Designing a nanobody against a Leuconostoc DUF3781 domain-containing protein

The starting design is a nanobody (VHH) that lies across several strands of its target, a DUF3781 domain-containing protein from Leuconostoc. CDR1 and CDR2 form salt bridges with one end of the site, while CDR3 reaches along the strands to a loop near the C-terminus.

Target sequence: MTHELLKVIQSRVCYTDSVYQRVNKKLSRDMSPAQIEALVQRVLNNELTSILCQGKNYYIEDKIEDVVLTINRNNYRLITINKLQRTTK

Starting nanobody: QVQLVESGGGLVQPGGSLRLSCAASGSVSSLLRVGWYRQAPGEQRESVASMNALGRTEYADSVKGRFTISRDNAKNTVALQMNSLKPEDTAVYYCHAAKIVDDDVEHYWGQGTQVTVSS

In silico complex, binder last:
Amino acid sequence: MTHELLKVIQSRVCYTDSVYQRVNKKLSRDMSPAQIEALVQRVLNNELTSILCQGKNYYIEDKIEDVVLTINRNNYRLITINKLQRTTK
Amino acid sequence: QVQLVESGGGLVQPGGSLRLSCAASGSVSSLLRVGWYRQAPGEQRESVASMNALGRTEYADSVKGRFTISRDNAKNTVALQMNSLKPEDTAVYYCHAAKIVDDDVEHYWGQGTQVTVSS
Repeated sequence: MTHELLKVIQSRVCYTDSVYQRVNKKLSRDMSPAQIEALVQRVLNNELTSILCQGKNYYIEDKIEDVVLTINRNNYRLITINKLQRTTK
Repeated sequence: QVQLVESGGGLVQPGGSLRLSCAASGSVSSLLRVGWYRQAPGEQRESVASMNALGRTEYADSVKGRFTISRDNAKNTVALQMNSLKPEDTAVYYCHAAKIVDDDVEHYWGQGTQVTVSS
């Protein structure tokens, strides 16, 4: 079930040193590693979150936070975070 | 790349109904999110209804209970059933889709279909 899968991802998600800079670049933010990890946990904990499994990744969408998480489904590494809505202008 | 084509707009009296349809060039079951937006003259485009990859729906407060979004995976269409229409619903309605392409989120829009609610 989707709820159970999100709990597994929540317990196993992990981070490489390089992902924090990548996330800040993608989101145009200046978050600390702790803030980025907190964002990931909020997304995974949100009852309105949806998940799409495509290729080797999970794509977890949160409309409230306006992000999509990309997490490798084999090793649970956070690959990137993108804005859900396109940045204009 | 996804092409979206709306149909079903028109002129209707207050209290009437319309059903909008959106044909997608690709599989709608693989999309991250599908939805409908609308834009009245002089206003910003606003979200009306959307459906995520799990089929969970969200509606603007102004249309809850009157509009219903649905998806037909076999026909690759997304529909908006609009009941109890009001003059305030007059707008151009746009089909929208979000898709993962190379780990990025790409957004696709139709050209829009006019809905006019007037006596």

All structures and outcomes here are computed, not measured, and may be mistaken. Residues are numbered sequentially along each chain, not by an antibody scheme. Every mutation is in the nanobody, and each candidate is compared with the baseline, the best design up to that point.

1. In CDR3, H107 hydrogen-bonds to the backbone of target L84 and R86 and rests against Q85 and R86. What does H107T do? The candidate scores far below the baseline, and no reliable binding arrangement emerges. Threonine may be too short to reach the target loop.

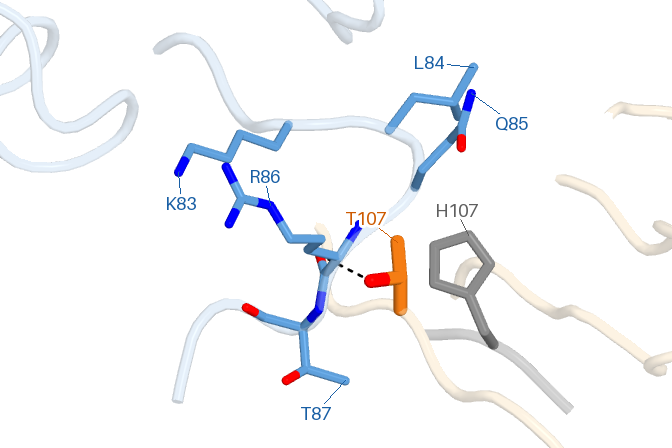
H107T near target L84, Q85 and R86, with the old side chain gray, the new one orange and target residues blue. Only one of the repeated predictions is pictured each time, with dashes for its possible hydrogen bonds; a bond that most other predictions lack is treated as absent in the text.

2. D103, also in CDR3, hydrogen-bonds to target N57 and Y59, and through its backbone to N82. How does D103L fare? It scores about level, so the baseline stands. Leucine keeps the backbone bond and meets target I79, and this nonpolar contact may offset the lost side-chain bonds.

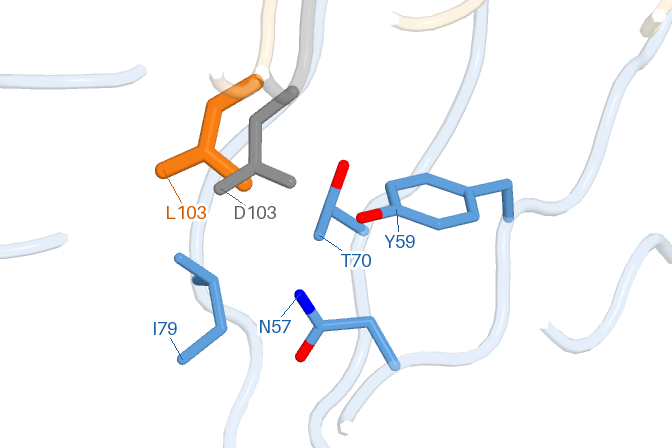
D103L with target N57, Y59, T70 and I79.

3. What happens when H107N puts an amide where histidine bonds to the backbone of target L84 and R86? Predicted affinity decreases sharply, and the complex cannot be placed with confidence. Hydrogen-bonding ability alone seems insufficient, so the ring's reach and shape probably matter.

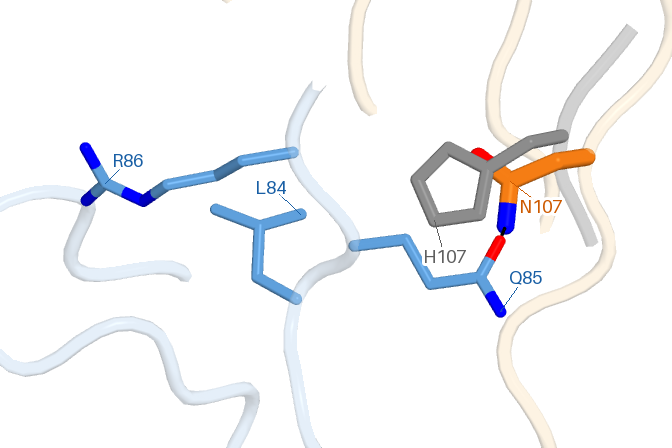
H107N beside target L84, Q85 and R86.

4. V105 in CDR3 sits against target V68 and L84. What follows from V105T? The candidate scores below the baseline. Threonine only grazes target V68, K83 and L84. Although it is about the size of valine, its hydroxyl likely suits this hydrophobic patch poorly.

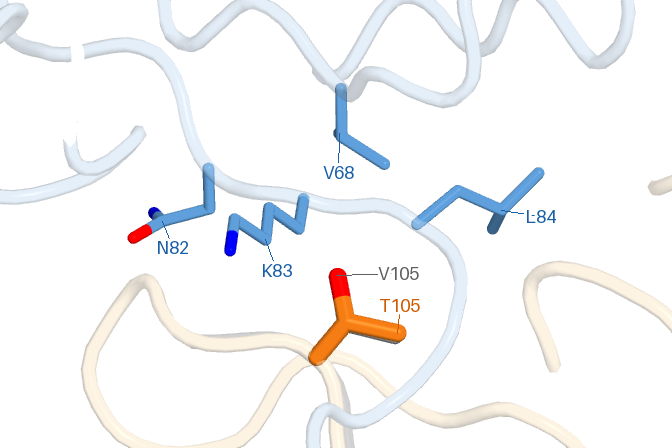
V105T among target V68, N82, K83 and L84.

5. N52 in CDR2 leans on target S50. What is the effect of N52M? The score falls far below the baseline, with no dependable model of the complex. The longer, nonpolar side chain may not fit here, though there are no contacts to confirm this.

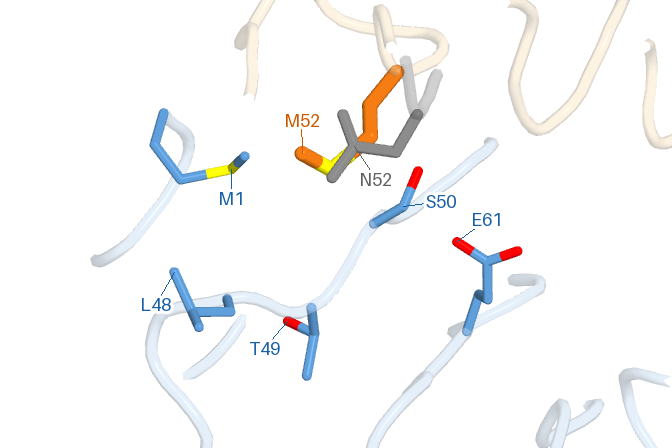
N52M near target T49, S50 and E61.

6. R33 in CDR1 forms a salt bridge with target E61 and lies near the like charge of K63. How does R33K compare? Predicted affinity decreases greatly, and the nanobody's placement becomes uncertain. Lysine keeps the charge, so arginine's reach or its broad hydrogen-bonding group is probably what counts.

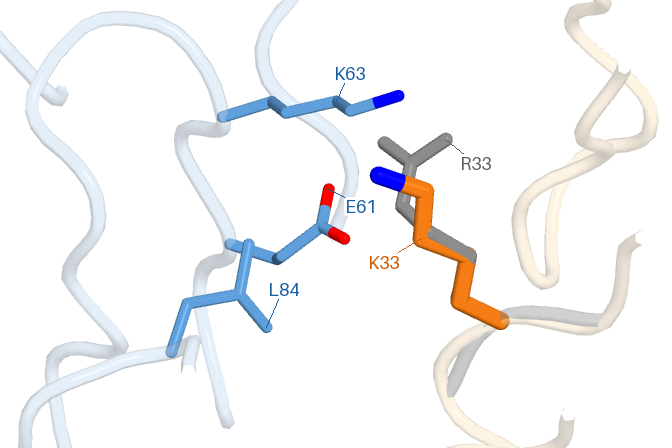
R33K laid onto the earlier design's pose, with target E61, K63 and L84.

7. D103F puts a ring in place of the aspartate bonded to target N57, Y59 and N82. What is the result? The score is essentially unchanged, and the baseline stays. Phenylalanine contacts target T70 and I79 and keeps the backbone bond to N82, while the nanobody's H107 loses its bond to target R86. As with leucine, the gains seem to balance the losses.

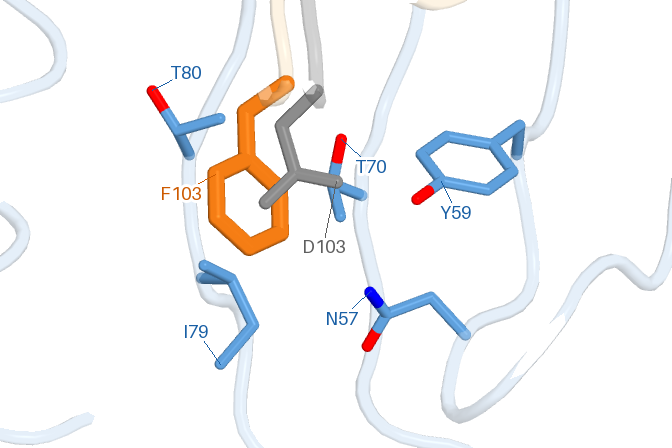
D103F with target N57, Y59, T70 and I79.

8. I100 in CDR3 rests on target Y59. What does I100P bring? The candidate scores above the baseline and replaces it. Proline still touches Y59, but the nanobody shifts. Its L32 trades target E61 for Q54 and Y59, its R33 moves away from target K63 and meets L84, and its N52 leaves target S50. Proline restricts the backbone and may hold CDR3 in a favorable shape.

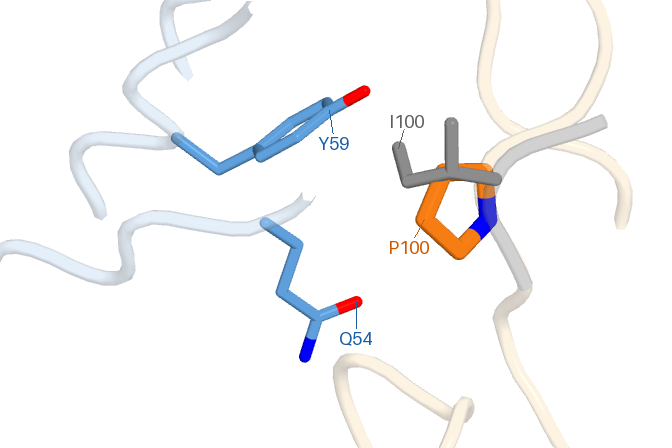
I100P near target Q54 and Y59, with the old binder laid onto the new pose.

9. In this baseline, V105 lies against target Y59. How does V105I do? Predicted affinity increases, and the mutation is carried forward with I100P. Isoleucine touches target Y59, V68 and N82, and the nanobody's D103 gains contact with target I79. The extra carbon probably fills the patch more completely.

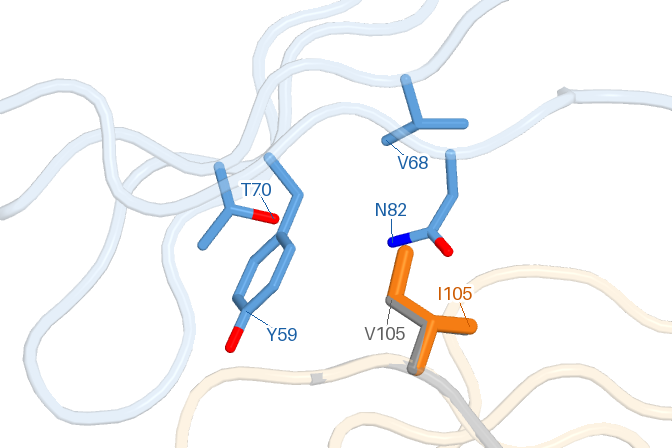
V105I among target Y59, V68, T70 and N82.

10. A53 in CDR2 only brushes target L52 and Q54. What comes of A53D? It scores far below the baseline and yields no trustworthy binding arrangement. A larger, charged group may be hard to accommodate beside the target's leucine.

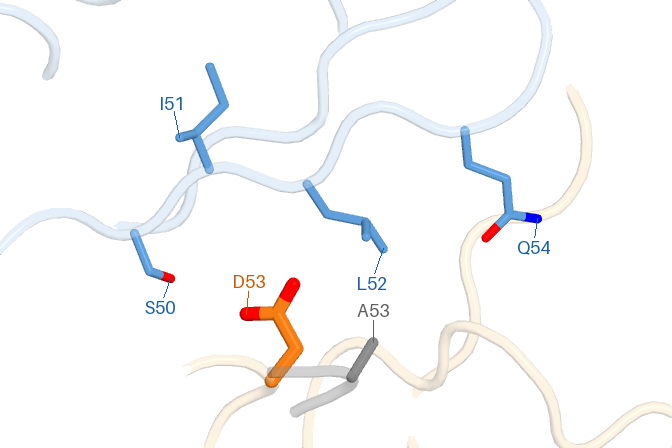
A53D near target S50, I51, L52 and Q54.

11. Its CDR2 neighbor L54 contacts target L52. What does L54E change? Predicted affinity decreases steeply. Glutamate hydrogen-bonds to target T2 and touches S50 but leaves L52, and the nanobody's framework residue Y37 loses its hold on target R86. The new bond apparently does not repay the cost of swapping a hydrophobic side chain for a charged one.

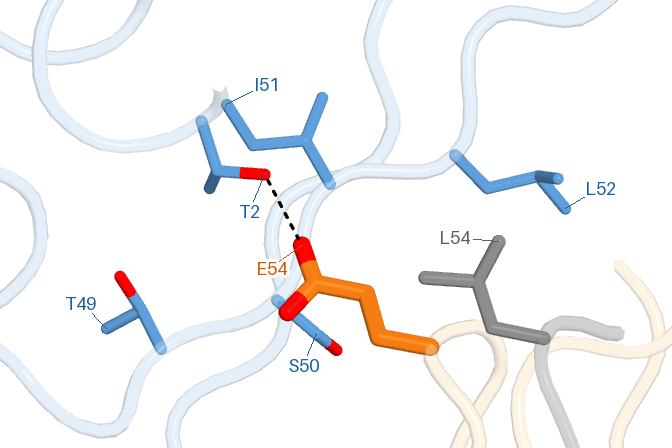
L54E with target T2, S50 and L52.

12. D103 now hydrogen-bonds to target N57 and touches I79. Where does D103E land? It scores far below the baseline. Glutamate touches I79 and makes a backbone bond to target N82, but the N57 bond goes and the nanobody shifts. Leucine and phenylalanine gave up that bond harmlessly on the earlier baseline, so the trouble may be a charge pushed toward nonpolar surface.

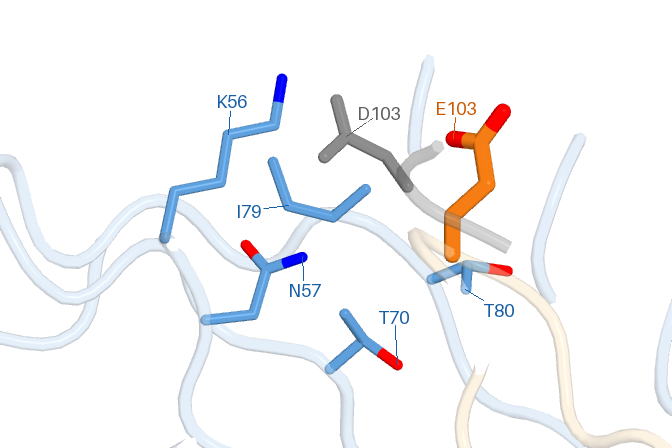
D103E near target N57, T70 and I79.

13. D104 in CDR3 forms a salt bridge with target K26 and a hydrogen bond to N82. What happens with D104I? Predicted affinity decreases. Isoleucine makes only glancing contact with either residue, and the nanobody shifts. Losing both polar interactions is the likely cause.

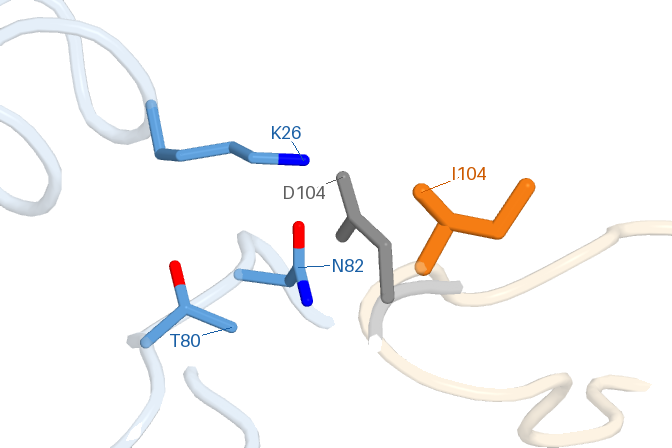
D104I with target K26, T80 and N82.

14. A98 in CDR3 has no consistent contact with the target. What does A98I do? The candidate scores above the baseline and takes its place, keeping I100P+V105I. Isoleucine reaches target L84 and the nanobody shifts: its L32, R33 and N52 gain target V68, K63 and S50, respectively, while its R33 leaves L84 and its Y37 leaves R86. The new hydrophobic contact plausibly drives the gain.

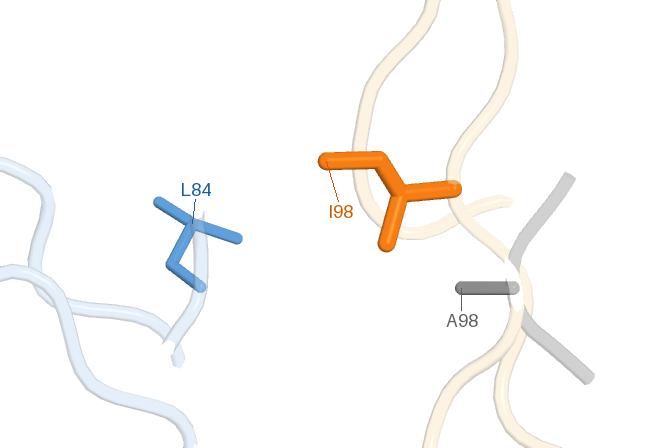
A98I beside target L84.

15. H107 now bonds to the backbone of target L84 and lies along Q85 and R86. How does H107W fare? Predicted affinity decreases greatly. Tryptophan keeps the bond and touches L84 and R86, but loses Q85. These modest changes do not fully explain the drop, though the larger ring may fit poorly.

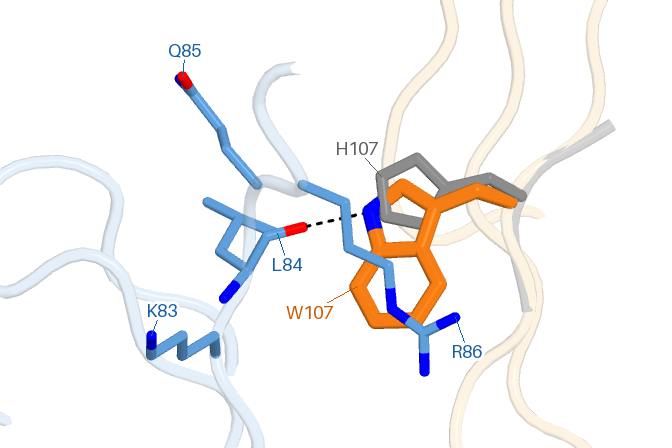
H107W with target L84, Q85 and R86.

16. In the current baseline, L54 rests on target T2 and S50. What does L54E do in this setting? It scores below the baseline. Glutamate keeps both contacts and hydrogen-bonds to T2, and the nanobody's E106 gains a salt bridge with target R86, but its D103 loses bonds to target N57 and T70. Again, added polar contacts do not seem to make up for leucine.

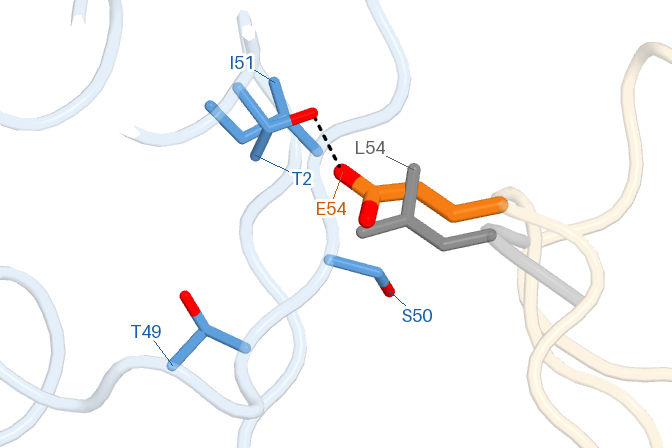
L54E near target T2, T49 and S50.

17. I105 nestles against target V68, N82 and L84. What is the effect of I105M? Predicted affinity decreases. Methionine trades L84 for target Y59, and the nanobody's L32 and D102 lose their contacts with Y59. A flexible, unbranched chain may fill this space less well than isoleucine.

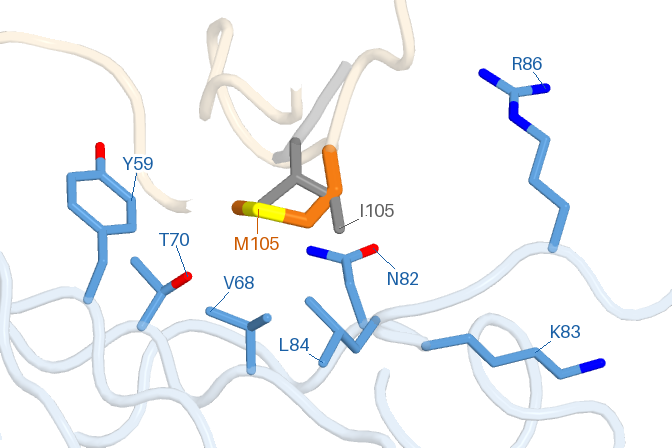
I105M among target Y59, V68, N82 and L84.

The best design overall is candidate 14, A98I+I100P+V105I. It scores far above the starting design, and its interface is predicted with confidence.

Final nanobody: QVQLVESGGGLVQPGGSLRLSCAASGSVSSLLRVGWYRQAPGEQRESVASMNALGRTEYADSVKGRFTISRDNAKNTVALQMNSLKPEDTAVYYCHAIKPVDDDIEHYWGQGTQVTVSS

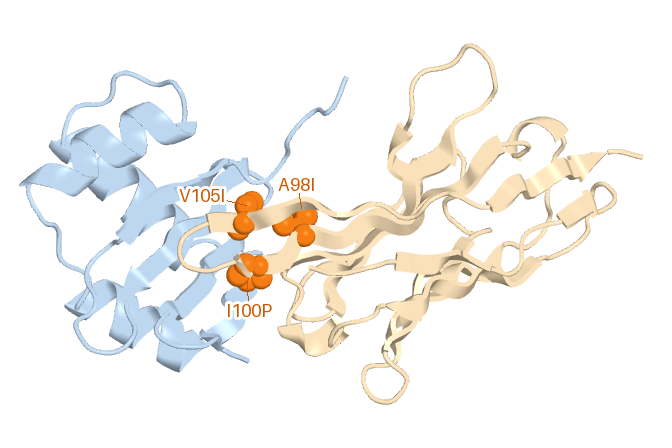
The final complex, with the target pale blue, the nanobody pale orange and side chains that differ from the start as orange spheres.

For this target, the predictions favor a CDR3 that covers the hydrophobic surface around target L52, Y59, V68 and L84, helped by L32 from CDR1. The nanobody does best with isoleucine at 98, proline at 100 and isoleucine at 105, where threonine and methionine both fit less well.

Around that patch, they favor specific polar partners: the nanobody's R33 for target E61, its D104 for target K26, and its H107 for the loop from target L84 to R86. Its E58 also pairs with target K63, though that position is untested. Nanobody position 103 tolerates aspartate, leucine or phenylalanine, and CDR2 does best keeping N52, A53 and L54.

The changes to avoid, by these predictions, are acidic side chains at nanobody positions 53 and 54, methionine at 52, isoleucine at 104, and threonine, asparagine or tryptophan at 107. Even the charge-preserving R33K and D103E score far lower, which suggests that a side chain's length and shape must suit the site as well as its charge.